# Mutating a minibinder against a *Serratia symbiotica* heptosyltransferase family protein

The target is a heptosyltransferase family protein from *Serratia symbiotica*.

Target sequence: MRSSNFFVTQQKNIVINPYASHNDRSLSEAQISEIVNGLNSTGDNIIILDYKKQLTNSDYPQAKLLYTPTLYHVMAAVFLSDFVITLDTSLVHISAMYNKKLIGIYRDVSKNNILWDPGYNNGHQIFTLHHRLYQDMLVIKKVIELKKTLI

Starting binder sequence: MKLSKKIIKELFEAAKFIIEYAKEKGKSDSEIEKLIKLFVFSVYLAEGIKISKKKLKKKVKKIIKKVLKN

Backbone model:
């Protein structure tokens, strides 16, 4: 696996983690596509972490699918990133170790709001009002808008 | 306590990924050493395993040497 296939030295490299431990807190394919399309105009290089190997490149032609079979592959991807978009998972704390700019998407009434609170200045929470994250396209628009204001 | 052989293999693969990117970005050997030192230390920290500054420096140099050899 070669980093030059995924990370581009002349661009901001945005790492997106679409999966939490439960589908209710994970992004749908439509939501992933919305983020990728919404960020396409920024000229940033978009990398999607696909540790489940369930995504298809032809469905996301404007992004790169990076297979991350281990925690250390995830850590390396975050280490090389310029920005992280993730769910309420341990990846938030990995991003904090490297002081990465981050947007985390959380359910409003989850204990994970405390457990996976970024806890640092470059880490930002955005909350969905839906019990199932995959039902909320409005929160996705908020993520895109916030990302464009955070350089 | 020390890292398992499986974790060491994965660490090497991840470090290779970082070194390749850093070289393409035009980082010096010294800058690459600092980046790999930070990454390797973060792995030990994530595993809850203590490592001395001297042993960390030695491991980082070994990893870089091995990556550059292939």
């Amino acid at each position: 696996m070669r980093s030059s296939n995924f990370f581009v030295t002349q661009q901001k490299n945005i790492v997106i983690n679409p999966y939490a431990s439960h589908n209710d807190r994970s992004l749908s394919e439509a939501q992933i596509s919305e983020i990728v399309n919404g960020l396409n105009s920024t000229g940033d290089n978009i990398i999607i972490l696909d540790y489940k190997k369930q995504l298809t490149n032809s469905d996301y032609p404007q992004a790169k699918l990076l297979y991350t079979p281990t925690l250390y592959h995830v850590m390396a991807a975050v280490f090389l990133s310029d920005f992280v978009i993730t769910l309420d998972t341990s990846l938030v704390h990995i991003s904090a170790m490297y002081n990465k700019k981050l947007i985390g998407i959380y359910r409003d009434v989850s204990k994970n709001n405390i457990l996976w609170d970024p806890g640092y200045n470059n880490g930002h929470q955005i909350f969905t009002l839906h019990h199932r994250l995959y039902q909320d396209m409005l929160v996705i628009k908020k993520v895109i808008e916030l990302k464009k204001t955070l350089i | 306590m020390k890292l398992s052989k499986k974790i060491i293999k994965e660490l090497f693969e991840a470090a290779k990924f970082i070194i390749e990117y850093a070289k393409e970005k035009g980082k010096s050997d010294s800058e690459i050493e600092k980046l790999i030192k930070l990454f390797v230390f973060s792995v030990y920290l994530a595993e809850g395993i203590k490592i001395s500054k001297k042993k960390l420096k030695k491991k980082v140099k070994k990893i870089i040497k091995k990556v550059l050899k292939n």

All structures here are computed, so read every effect on binding as a prediction rather than a measurement.

## Design 1: E10Q

Glu10, in the binder's first helix, rests against the target's Thr70 and Tyr72. The E10Q variant is predicted to bind about as well as the starting binder. Gln10 keeps both contacts, suggesting that the charge matters little here. The starting binder remains the current lead.

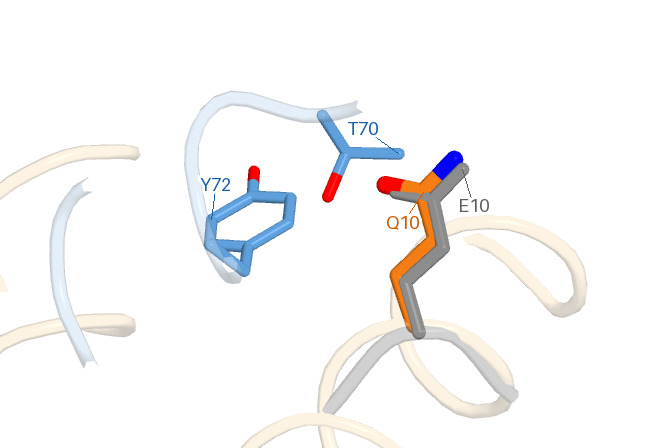
E10Q beside target Thr70 and Tyr72, with the old side chain gray, the new one orange and target residues blue. These views use one predicted model apiece and draw its polar contacts as dashes; the text follows the consensus of the predictions, so the two can differ.

## Design 2: F17L

Phe17, also in the first helix, touches target Met1, Arg2, Ser3, Phe7, Leu66 and Leu80, and its backbone hydrogen-bonds to Ser3. The F17L variant roughly keeps its predicted affinity.

Leu17 retains only the Ser3 interactions. Binder Glu24 gains a contact with target Ser4, while binder Tyr21 and Ala46 lose their links to target Asn13 and Met75, respectively. The contacts do not explain why these losses cost so little. Phe17 stays.

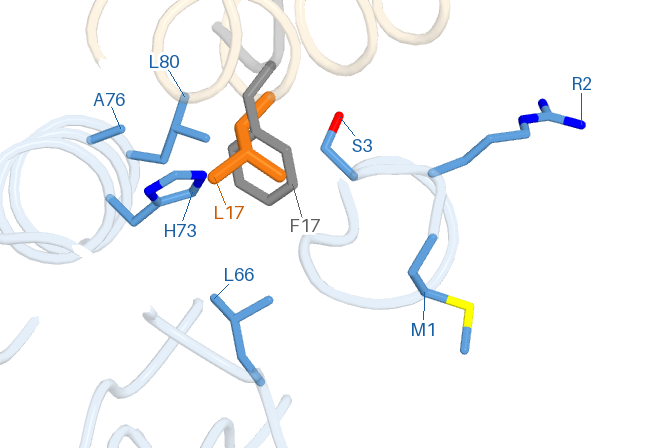
F17L among target Met1, Arg2, Ser3, Leu66, His73, Ala76 and Leu80.

## Design 3: Y21S

The binder's Tyr21 lies against target Phe7, Thr9 and Leu80, and hydrogen-bonds to Asn13 and, through its backbone, to Ser3. Should the binder carry Y21S, its affinity is expected to fall.

Ser21 touches only Leu80. Binder Glu24 also trades target Thr9 for Ser4, and binder Ala46 leaves target Met75. Serine is probably too short to replace a ring that both packs and positions a hydroxyl. Tyr21 is kept.

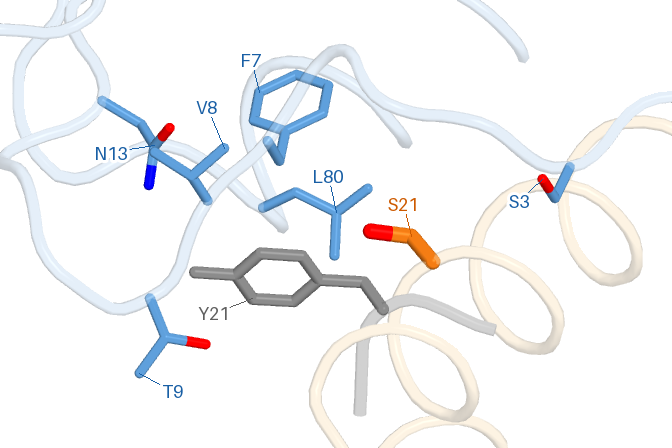
Y21S with target Ser3, Phe7, Val8, Thr9, Asn13 and Leu80.

## Design 4: I18D

Ile18, in the first helix, sits on target Ala76, Phe79 and Leu80. The I18D variant is predicted to bind far worse. The complex cannot be modeled reliably, so its contacts are unknown. A likely cause is the cost of stripping water from a carboxylate to bury it against a hydrophobic patch. Ile18 stays.

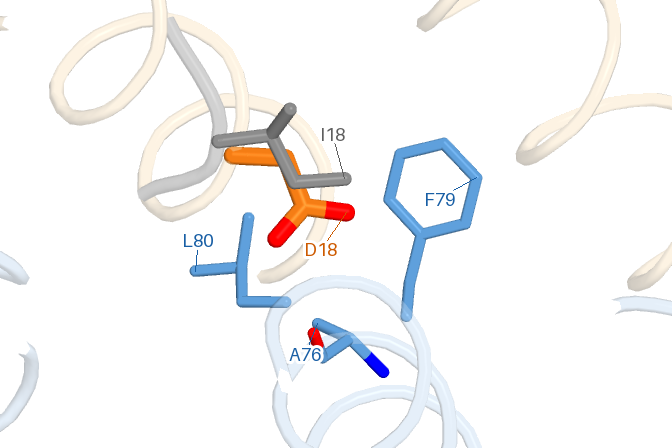
I18D with target Ala76, Phe79 and Leu80.

## Design 5: L38E

Leu38, in the binder's second helix, contacts target Phe79. The L38E variant gains predicted affinity. Glu38 still touches Phe79, so no new contact accounts for the gain. Its methylene groups may cover the ring while its carboxylate stays in water. This design becomes the current lead.

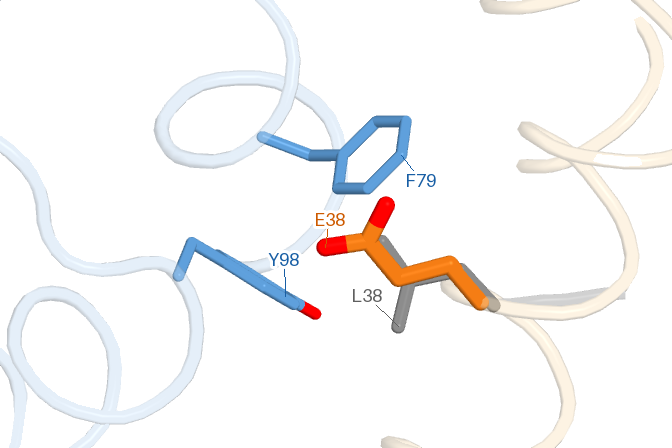
L38E near target Phe79 and Tyr98.

## Design 6: E38R

The newly introduced Glu38 leans on target Phe79. Should the binder carry E38R, its computed affinity will fall below that of the current lead. Arg38 touches the same ring, so the difference may come from the reversed charge or the longer, more flexible side chain. Glu38 is retained.

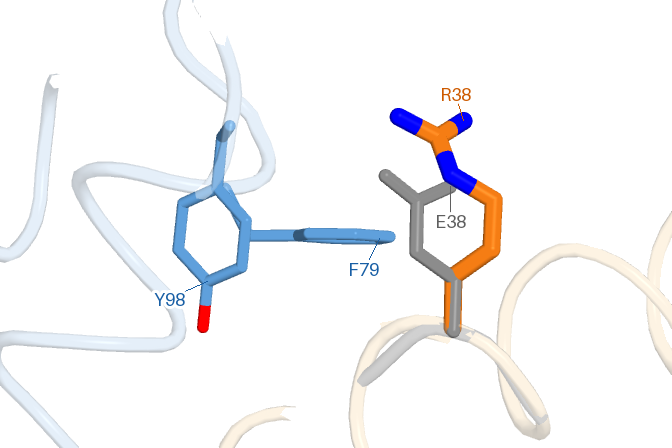
E38R near target Phe79 and Tyr98.

## Design 7: E38F

Glu38, still against target Phe79, now becomes aromatic. The E38F variant is predicted to bind about as well as the current lead. Phe38 reaches target Tyr98 as well as Phe79. Extra packing may offset whatever glutamate offers, which suggests that a negative charge is not essential here. The lead keeps Glu38.

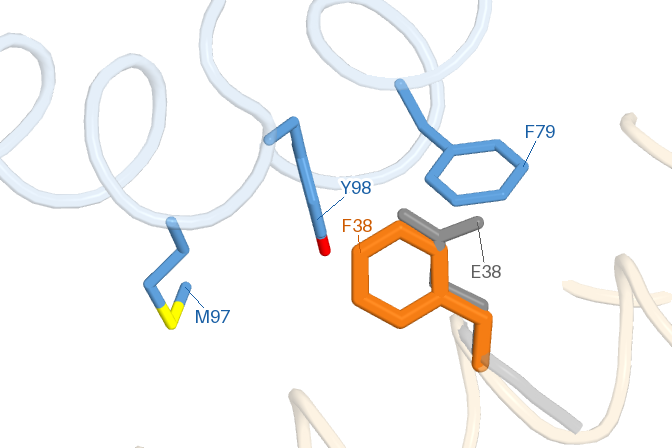
E38F with target Phe79, Met97 and Tyr98.

## Design 8: V43F

In the current lead, Val43 of the second helix meets target Tyr72 and Met75. The V43F variant loses much of its predicted affinity. Phe43 touches both residues, but binder Ala14 loses contact with Tyr72. The larger ring probably crowds a snug site and disturbs the neighboring packing. Val43 stays.

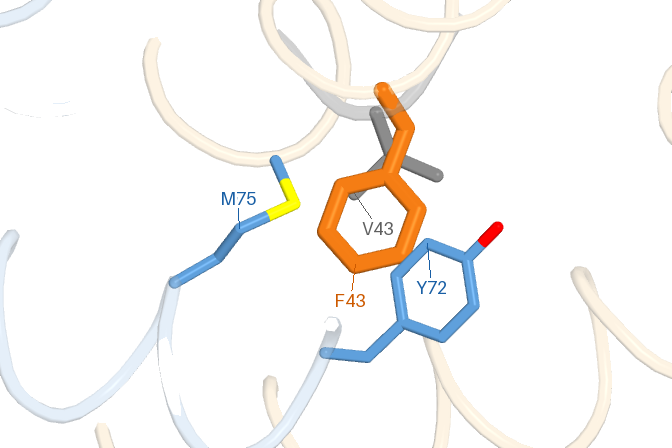
V43F beside target Tyr72 and Met75.

## Design 9: E20A

Glu20, in the first helix, only grazes target Met1, Arg2 and Ser3. Should the binder carry E20A, its affinity is predicted to fall sharply. Ala20 just brushes Ser3, a change too small to explain the result. Longer-range attraction between the carboxylate and the positive charge around target Arg2 is one possibility. Glu20 remains.

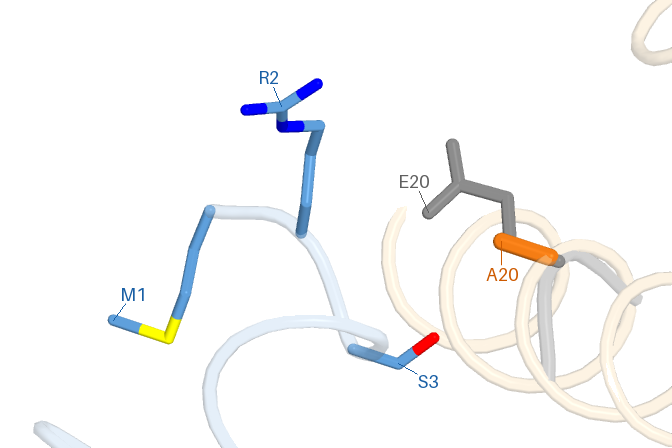
E20A near target Met1, Arg2 and Ser3.

## Design 10: E13D

Glu13, in the first helix, makes only glancing contact with target His73. The E13D variant binds about as well in the model. Asp13 has the same charge and the same marginal contact, so shortening this peripheral side chain probably changes little. The mutation is not carried forward.

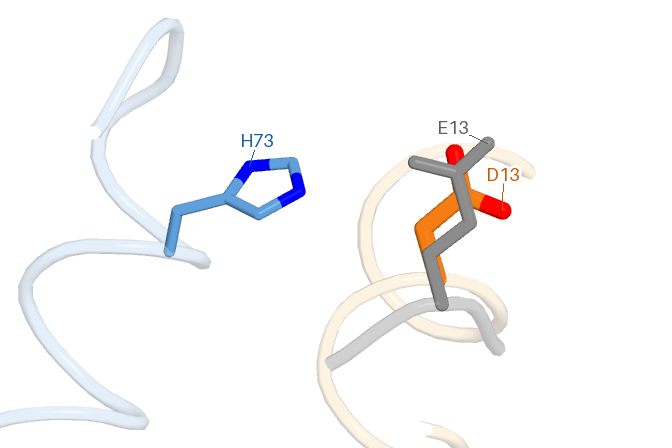
E13D beside target His73.

## Design 11: S42E

Ser42, in the second helix, nestles against target Met97 and Tyr98 and hydrogen-bonds to the latter. The S42E variant suffers a large loss of predicted affinity. No trustworthy bound arrangement emerges, but a longer, charged side chain plausibly cannot fit where the small hydroxyl does. Ser42 is kept.

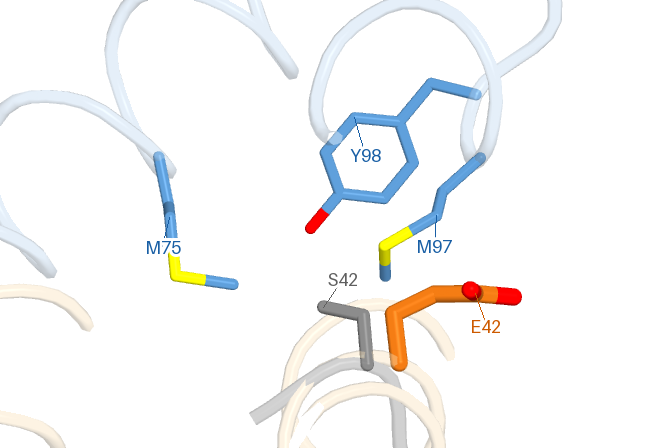
S42E with target Met75, Met97 and Tyr98.

## Design 12: I7T

Ile7, early in the first helix, touches target Tyr72. Should the binder carry I7T, its affinity is expected to rise.

Thr7 keeps that contact, and binder Leu11 and Glu47 now also pack against Tyr72. Threonine is branched like isoleucine but smaller, which may let both helices settle around the ring. This design, carrying I7T and L38E, becomes the current lead.

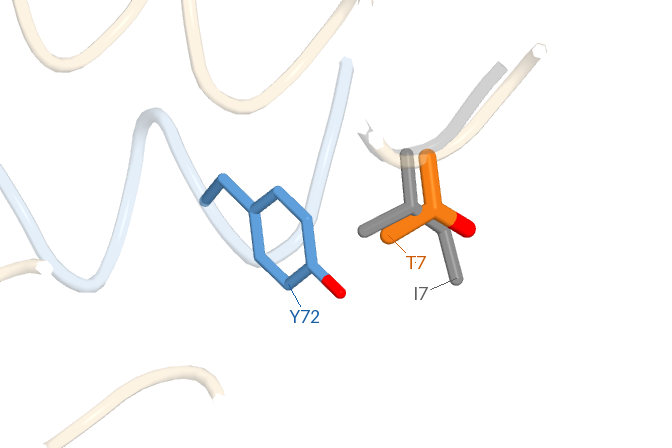
I7T beside target Tyr72.

## Design 13: E20A and L35Q

In the new lead, Glu20 hydrogen-bonds to the backbone of target Ser3, and Leu35 in the second helix contacts target Phe79. The variant with E20A and L35Q is predicted to bind far worse.

Ala20 only skims target Met1 and Ser3, while Gln35 still touches Phe79. Binder Leu11 and Glu47 no longer pack against target Tyr72. The lost hydrogen bond or the added polarity beside Phe79 could be responsible, and this design cannot separate them. Neither mutation is kept.

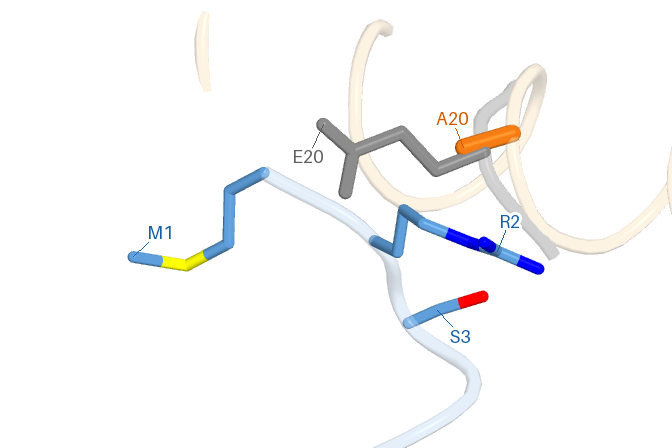
E20A, one of the paired mutations, near target Met1, Arg2 and Ser3.

## Design 14: E20A

Here only Glu20, with its hydrogen bond to the backbone of target Ser3, is replaced. The E20A variant of the current lead loses a great deal of predicted affinity.

Ala20 scarcely reaches Ser3, and binder Leu11 and Glu47 again lose their packing against target Tyr72. Removing the carboxylate thus seems sufficient for a large drop, leaving the effect of L35Q unresolved. The lead is unchanged.

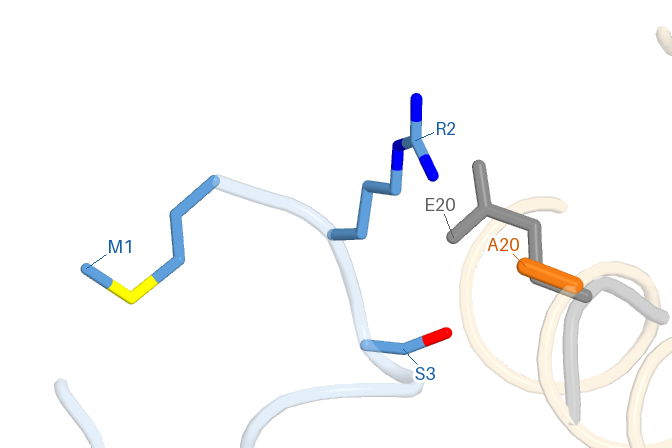
E20A with target Met1, Arg2 and Ser3.

## Design 15: E20D and E24L

Binder Glu20 bonds to the backbone of target Ser3, and Glu24, a helical turn away, rests on target Thr9. Should the binder carry E20D and E24L, its predicted affinity will rise.

Asp20 loses the hydrogen bond and only grazes Ser3, whereas Leu24 covers target Ser4 and Thr9. Binder Tyr21 trades Thr9 for target Val8, packing against it and hydrogen-bonding to its backbone. Leucine may improve the fit while aspartate preserves the charge, but neither can be credited alone. Both mutations join the current lead.

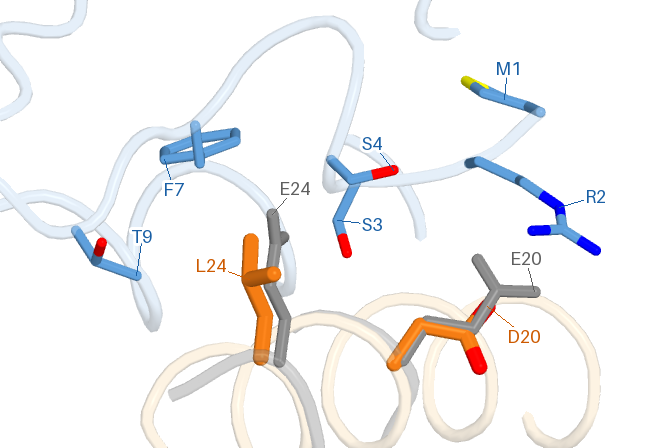
E20D and E24L with target Met1, Arg2, Ser3, Ser4, Phe7 and Thr9.

## Design 16: D20H

The lead's Asp20 makes only light contact with target Ser3. The D20H variant is predicted to bind far worse.

His20 also just brushes Ser3, but binder Tyr21 loses its hydrogen bonds to target Ser3 and Asn13, and binder Leu11 leaves target Tyr72. Since both acidic residues fare well at position 20, and alanine and histidine do not, negative charge probably matters more than any one contact. Asp20 stays.

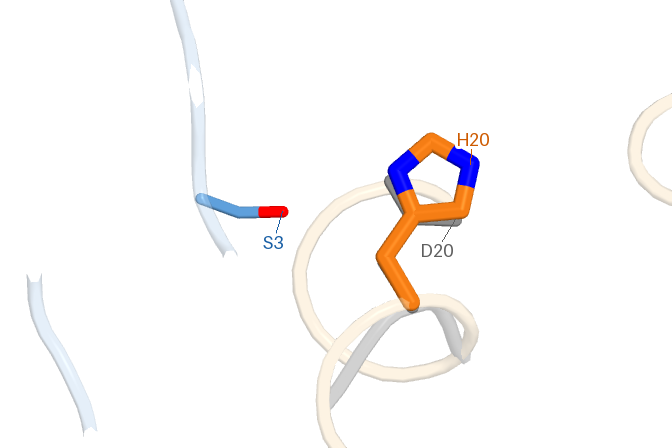
D20H beside target Ser3.

## The resulting binder

The best design overall is Design 15, carrying I7T, E20D, E24L and L38E. It is predicted to bind far better than the starting binder, and its interface is modeled with confidence.

Final sequence: MKLSKKTIKELFEAAKFIIDYAKLKGKSDSEIEKLIKEFVFSVYLAEGIKISKKKLKKKVKKIIKKVLKN

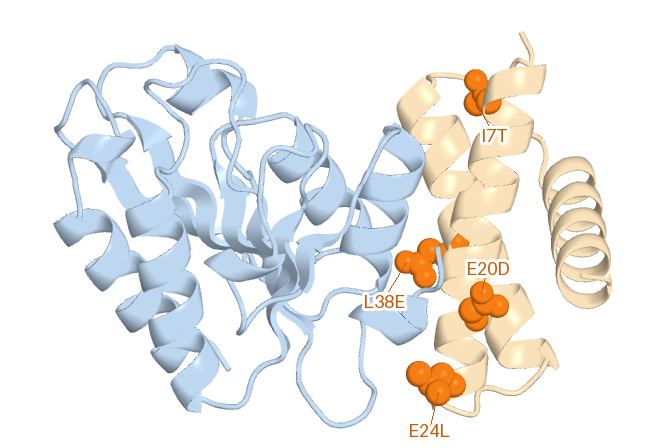
The final complex, with the target pale blue, the binder pale orange and the side chains that differ from the start as orange spheres.

## What this target wants from a binder

The predictions favor close, uncrowded packing around target Tyr72, supplied by binder Thr7, Glu10, Leu11, Ala14, Val43 and Glu47. Threonine is preferred to isoleucine at position 7, and valine to phenylalanine at 43. Glutamine is tolerated at 10.

On the target's Ala76, Phe79 and Leu80 patch, they favor a hydrophobic residue such as binder Ile18, with Leu35 and Phe39 alongside. Binder position 38 does similarly well with glutamate or phenylalanine, and position 42 appears to suit a small hydrogen-bonding partner for target Tyr98.

Along the target's N-terminal stretch, they favor binder Tyr21 and an acidic residue at 20, best of all in the combination of Asp20 with Leu24. Contacts alone can mislead: the well-connected binder Phe17 can become leucine with little predicted cost, while the lightly touching position 20 is highly sensitive.

In the binder, the predictions argue against a carboxylate at 18 or 42, a bulky ring at 43, serine at 21, arginine at 38 and loss of the negative charge at 20.